# A minibinder against a bacterial P-II protein

## The starting design and how it sits

The target is a bacterial protein of the nitrogen regulatory P-II family.

Target sequence: MKRKLLTVITEQALERQLVQCIKAAGAHGYTITEARGEGQRGVRNADFDQGANIRVEVVCEANVAQQISEELHRRYFRDFAMVLYLSDVEVLRPEKF

The starting design is a helical minibinder of 94 residues: PSVLERIFQKLLRVETEKEKEKAIELLREYRKNPKLTPEAKELVRLSMLAVHVKDDPKGSREVFRQMQKLEEAVAGFLDDFEDVVDEVLRLAKQ

This is the structural model for those sequences.
Amino acid sequence: MKRKLLTVITEQALERQLVQCIKAAGAHGYTITEARGEGQRGVRNADFDQGANIRVEVVCEANVAQQISEELHRRYFRDFAMVLYLSDVEVLRPEKF
Amino acid sequence: PSVLERIFQKLLRVETEKEKEKAIELLREYRKNPKLTPEAKELVRLSMLAVHVKDDPKGSREVFRQMQKLEEAVAGFLDDFEDVVDEVLRLAKQ
Repeated sequence: MKRKLLTVITEQALERQLVQCIKAAGAHGYTITEARGEGQRGVRNADFDQGANIRVEVVCEANVAQQISEELHRRYFRDFAMVLYLSDVEVLRPEKF
Repeated sequence: PSVLERIFQKLLRVETEKEKEKAIELLREYRKNPKLTPEAKELVRLSMLAVHVKDDPKGSREVFRQMQKLEEAVAGFLDDFEDVVDEVLRLAKQ
């Protein structure tokens, strides 16, 4: 069964806002893990602790992934560090739901 | 309470969605000021984030923790920034 994997990497402070957006779009679940990393332009504010980042992963249908991506882009992309990307995935347990 | 704590508590008192949107807009414009140091610009960005997450105690604590890490670097800016925040909040209530 083919689905999208939406991955969002951003500031931990936005966790609740991300979860609310994910649930509002109709996604059934998500996974949150701690994240650290360095982007293509180097480490942001290397002289400051940048605070904890999170990675939020959602396996969902393409229209749900698109809706989440558009809302997060509208709300947060201008002012906050946020990375979003989509991957194609194959779900090994066919949807029984 | 420190000047930073006063600023933070003021940002949490934004009440309506309309006031939040206006406050964030005004802070975004202020952040463009080329005379601000990188650390001052980061404090303004964190202030915008504080307004975004004001109703989430966990998010709010994380934002304040990040602001505290900047406190020494922005100490000379804090009094001026408190005045900016006061004006932002006043305009947001119009």

All structures and binding effects described here are computed, and none is measured.

Binder helix 3 lies across the site. Its R45 forms a salt bridge with target E11 and rests against F80, while its M48, L49 and H52 cover target D79, L14, Y76 and F80. From helix 2, binder R28 pairs with target D79, close to the like charge of R78. Binder D56, in a loop, touches target R16, and helix 4 meets target A13 and the stretch around D49.

Each trial is compared with the baseline, the best design so far.

## Around target E11 and R16

Trial 1 makes Q66K in helix 4, and the mutation is predicted to benefit binding. The glutamine lay against target G51, whereas the lysine forms a salt bridge with target E11. A positive partner for that carboxylate, alongside binder R45, plausibly explains the gain. Q66K enters the baseline.

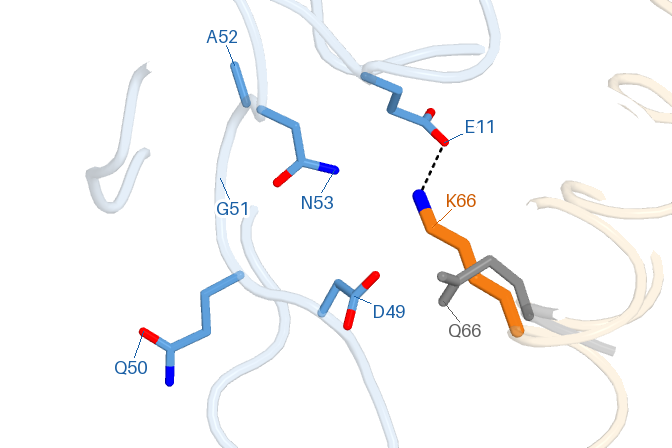
Q66K near target E11 and G51, with the old side chain gray, the new one orange and target residues blue. Each close-up shows one of several predicted models, with close polar atoms joined by dashes; only those that persist from model to model count as bonds in the text.

Trial 2 combines E39P, L49Y and P57V, and the modelled complex appears less stable than the baseline. The tyrosine keeps leucine's contacts with target L14 and F80 and adds hydrogen bonds to E11 and the A81 backbone. Binder H52 gains a hydrogen bond to target Y76, but binder R45 loses target F80. Neither P39 nor V57 makes a lasting contact. The mutations cannot be separated, but extra hydrogen bonds evidently do not guarantee improvement.

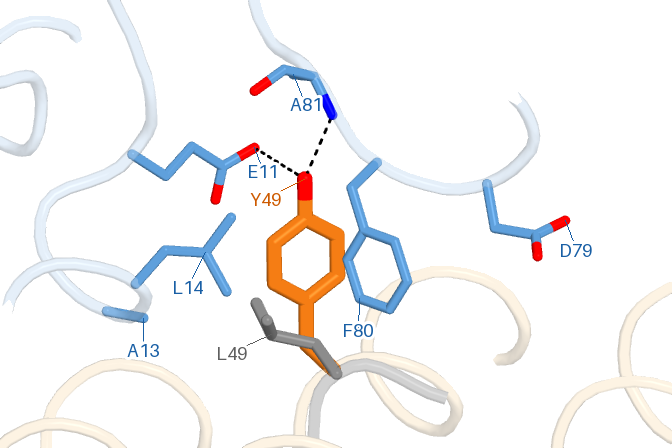
L49Y among target E11, L14, F80 and A81.

Trial 3 introduces E39Y, D56N and K58I, and the predicted hold on the target is far looser. The variant cannot be placed reliably, so its contacts are unknown. In the baseline, binder D56 touches target R16, K58 grazes target Q12, and E39 has no regular partner. Removing a negative charge beside R16 may contribute, though any of the three could be responsible.

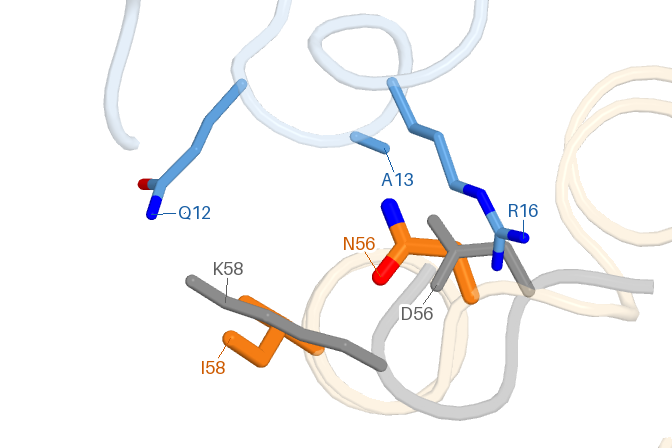
D56N and K58I beside target Q12, A13 and R16.

Trial 4 makes D56E alone, and the computed association is weaker than in the baseline. Glutamate keeps the charge and still lies against target R16, yet binder R45 loses target F80. The extra methylene may shift how the binder sits, suggesting that length matters in this loop.

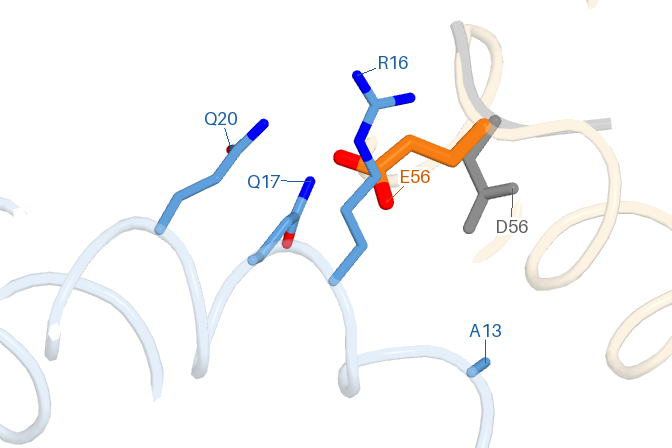
D56E near target A13, R16 and Q17.

## Target D79, F80 and their surroundings

Trial 5 brings E39L, E42I and L49I into helix 3, and the set is predicted to reduce affinity sharply. No dependable binding arrangement emerges. Of the original residues, only L49 consistently meets the target, at L14 and F80. Isoleucine branches closer to the backbone and may fit that patch poorly, but two surface charges disappear in the same step.

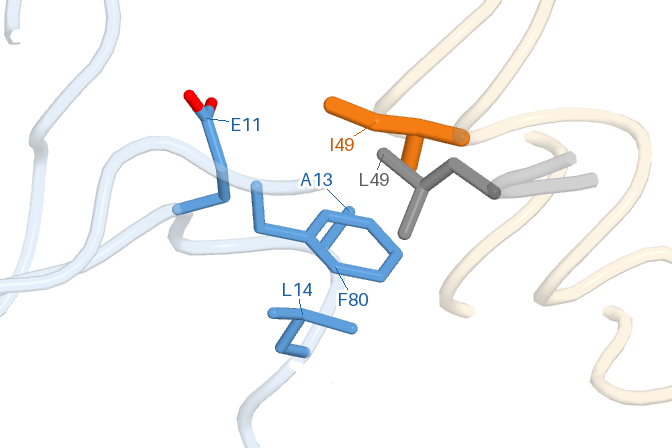
L49I with target E11, A13, L14 and F80.

Trial 6 makes R28M, which is predicted to be strongly detrimental to binding. The arginine lay against target R78 and D79 and formed a salt bridge with D79. With methionine, the binder's position becomes uncertain. Methionine is long but uncharged, so the bridge seems to be worth more than any relief from repulsion by R78.

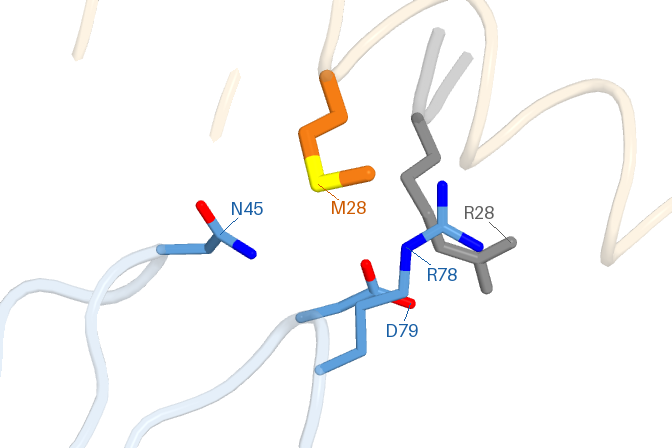
R28M beside target R78 and D79.

Trial 7 makes D56P, and the modelled complex appears much less stable. The contact with target R16 disappears. Binder M48 gains target F80, while binder R45 loses it. Proline removes the charge and restricts the backbone, and either effect could unsettle this loop.

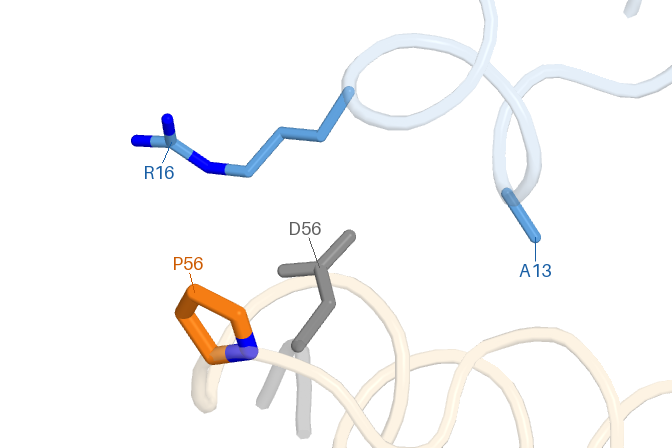
D56P near target A13 and R16.

Trial 8 combines R28Y, R45E and E62D, and the predicted grip is far looser than the baseline's. The complex is too uncertain for new contacts to be read. The mutations remove the arginines that paired with target D79 and E11, and shorten the residue touching target A13. Losing R28 was already costly alone, so the other two cannot be judged here.

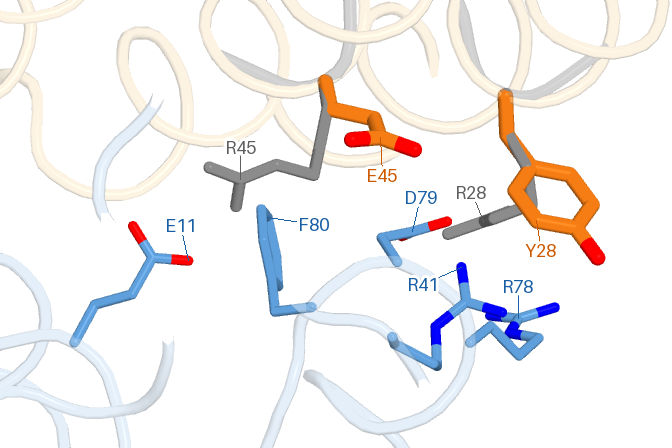
R28Y and R45E, laid onto the earlier design's pose, near target E11, R78, D79 and F80.

Trial 9 makes H52F in helix 3, and the computed interaction is weaker than in the baseline. Phenylalanine retains histidine's contacts with target Y76 and F80 and also reaches L14 and Q17. Binder R45, however, again loses target F80. The larger, nonpolar ring may displace the helix enough to cost more than it adds.

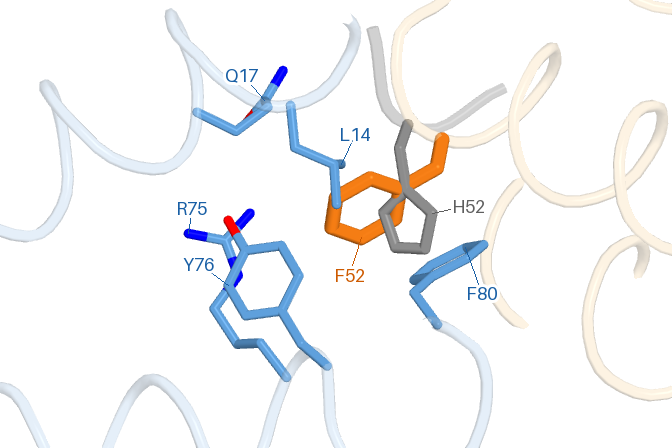
H52F among target L14, Q17, Y76 and F80.

Trial 10 introduces M48I, E72A and A92V, and together they are predicted to enhance affinity. Isoleucine rests against target D79 just as methionine did, and positions 72 and 92 in helix 4 have no persistent target contact before or after. The contacts therefore do not explain the gain, and no single mutation can be credited. All three join the baseline.

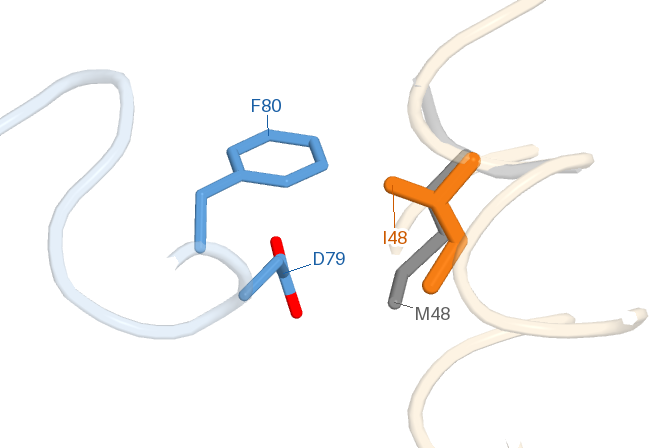
M48I beside target D79 and F80.

## Target E11, A13 and the stretch around D49

Trial 11 makes K66R, which is predicted to be about neutral for binding. Arginine keeps the salt bridge to target E11, touches target Q50 and hydrogen-bonds to the target backbone at D49 and Q50. Other contacts shift both ways: binder K69 gains a bridge to target D49, for example, while binder E62 loses target A13. The positive charge shared by lysine and arginine seems to be what counts. The baseline keeps lysine.

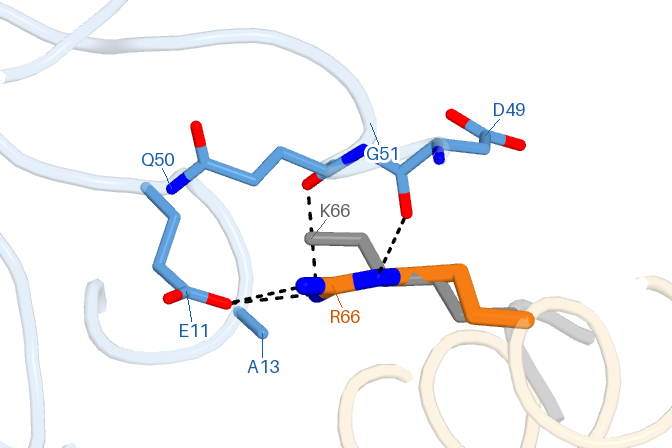
K66R with target E11, D49 and Q50.

Trial 12 makes E42Q in helix 3, and the modelled complex appears less stable than the baseline. The glutamate had no regular target partner. Glutamine touches target A46, and binder R28 and K66 sit more closely against target D79 and E11, respectively. However, binder R45 loses its salt bridge to target E11, which may outweigh these additions.

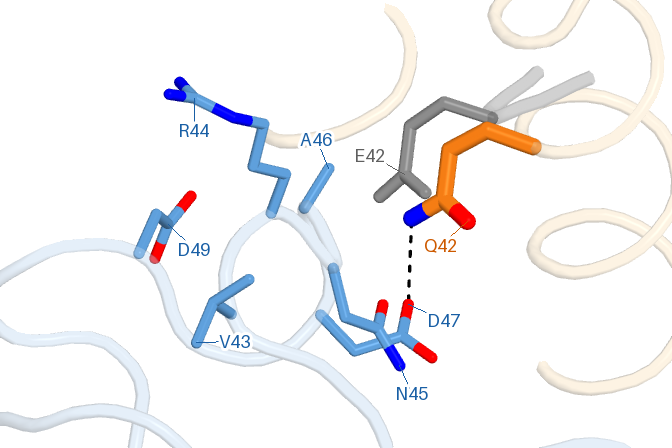
E42Q near target R44, N45, A46 and D47.

Trial 13 makes E62Y in helix 4, and the predicted hold is looser. Tyrosine keeps the contact with target A13 and adds Q12, but binder K66 loses its bridge to target E11, and binder L49 no longer touches E11. The bulky ring may disturb the way the binder meets that glutamate.

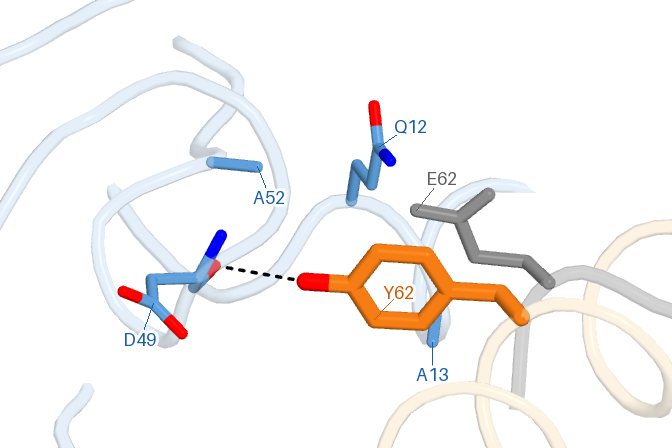
E62Y beside target Q12 and A13.

Trial 14 combines R31N, E39K and E62Y, and the computed association is much weaker than in the baseline. Positions 31 and 39 stay out of regular contact, while the tyrosine touches target Q12, A13 and A52. Binder R28 adds contact with target D79, but binder R45 loses both its bridge to target E11 and its contact with F80. The drop exceeds that of E62Y alone, so one or both companion mutations probably contribute.

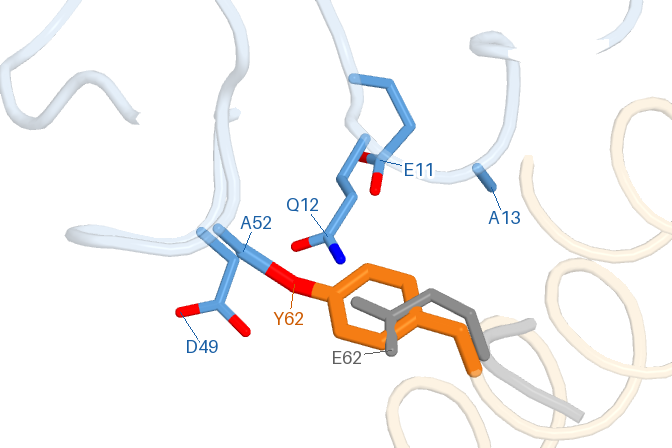
E62Y near target E11, Q12, A13 and A52.

Trial 15 introduces R28E, R45L and L49I, a set predicted to reduce affinity greatly. No trustworthy placement is found. The mutations reverse the charge facing target D79, remove a positive partner of target E11, and reshape the side chain covering target L14 and F80. Each is a plausible cause, and their shares are unknown.

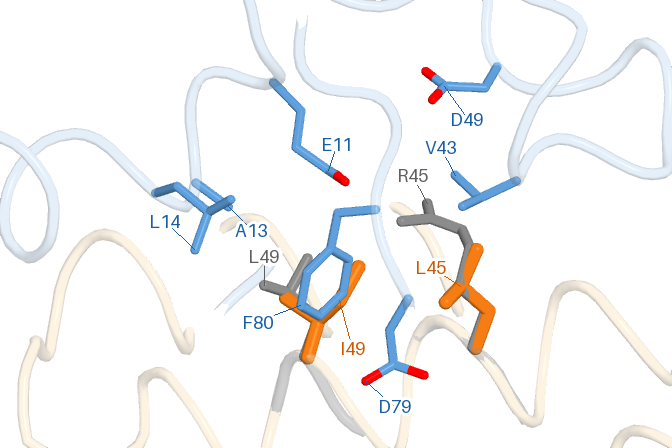
R45L and L49I, laid onto the earlier design's pose, with target E11, L14, D79 and F80.

Trial 16 makes G59A in helix 4, and the mutation is predicted to benefit binding. Glycine only brushed target A13, whereas alanine's methyl group sits against it. Binder D56 also gains a salt bridge to target R16, although binder L49 loses target E11 and binder E62 loses target A13. Alanine probably fills a small gap, and its greater preference for helices may steady this segment. G59A is carried forward.

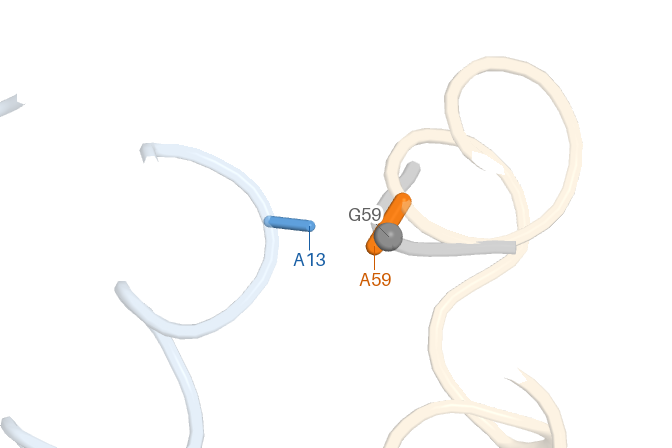
G59A beside target A13.

Trial 17 makes E42N, and the modelled complex appears less stable than the baseline. Asparagine only skims target D47, where glutamate had no lasting contact, so the contacts offer little explanation. Both amides tried here fare worse than glutamate, hinting that its charge helps indirectly, perhaps by positioning binder R45 one helical turn away.

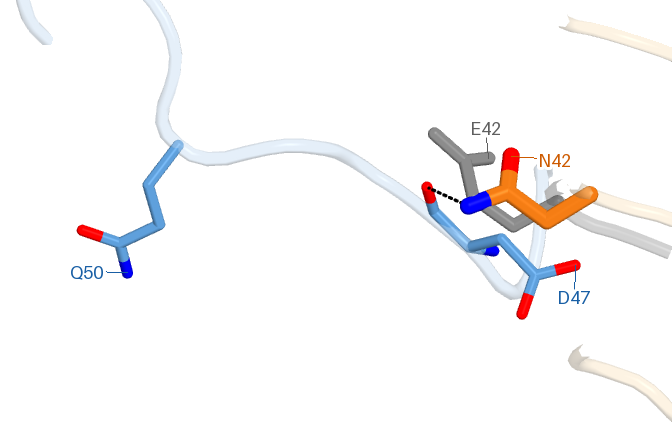
E42N near target D47 and Q50.

Trial 18 makes R45E alone, and the predicted hold is far looser. The arginine bridged to target E11 and lay against F80, while the glutamate variant has no reliable placement. Reversing the charge probably turns attraction into repulsion near target E11 and D79. Every variant that replaces R45 fares much worse, and here the effect is isolated.

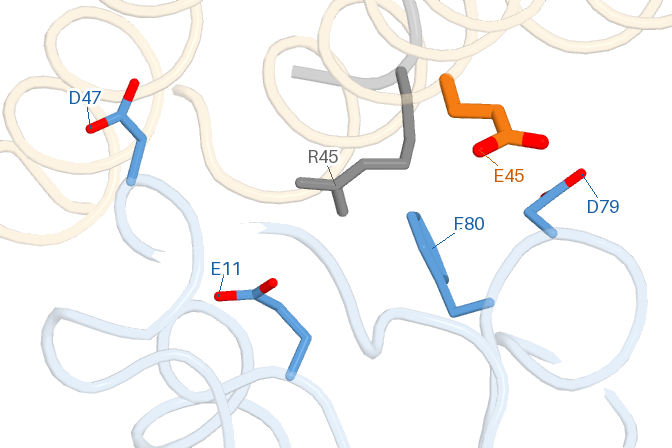
R45E among target E11, D47, D79 and F80.

## The complete interface

The best design is the baseline established in trial 16, carrying M48I, G59A, Q66K, E72A and A92V. It is predicted to bind far better than the starting design, and its interface is modelled with confidence.

Final sequence: PSVLERIFQKLLRVETEKEKEKAIELLREYRKNPKLTPEAKELVRLSILAVHVKDDPKASREVFRKMQKLEAAVAGFLDDFEDVVDEVLRLVKQ

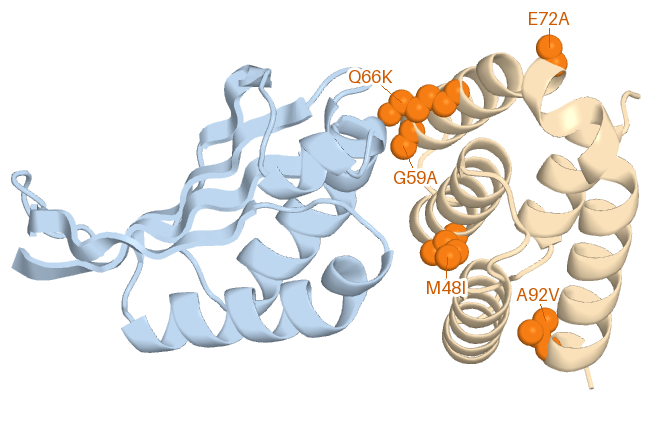
The whole final complex, with the target pale blue, the binder pale orange and the side chains that differ from the start as orange spheres.

The predictions favor a binder that complements the target's charges: arginine at binder position 28 for target D79, arginine at 45 and lysine or arginine at 66 for target E11, and aspartate at 56 for target R16.

Between these pairs, they favor side chains of moderate size. Binder L49 covers target A13, L14 and F80, H52 meets target Y76 and F80, and A59 fits against target A13. Binder I48 lies against target D79 and F80, although its benefit is never separated from those of E72A and A92V.

The predictions argue against replacing R28 or R45, lengthening D56 or making it proline, exchanging E42 for an amide, and putting larger aromatic rings at 52 or 62. Substitutions at 49 fare poorly too, though only in combinations. Above all, they favor preserving the binder's contacts with target E11 and F80, since variants that gain new contacts at the expense of R45's repeatedly fall behind.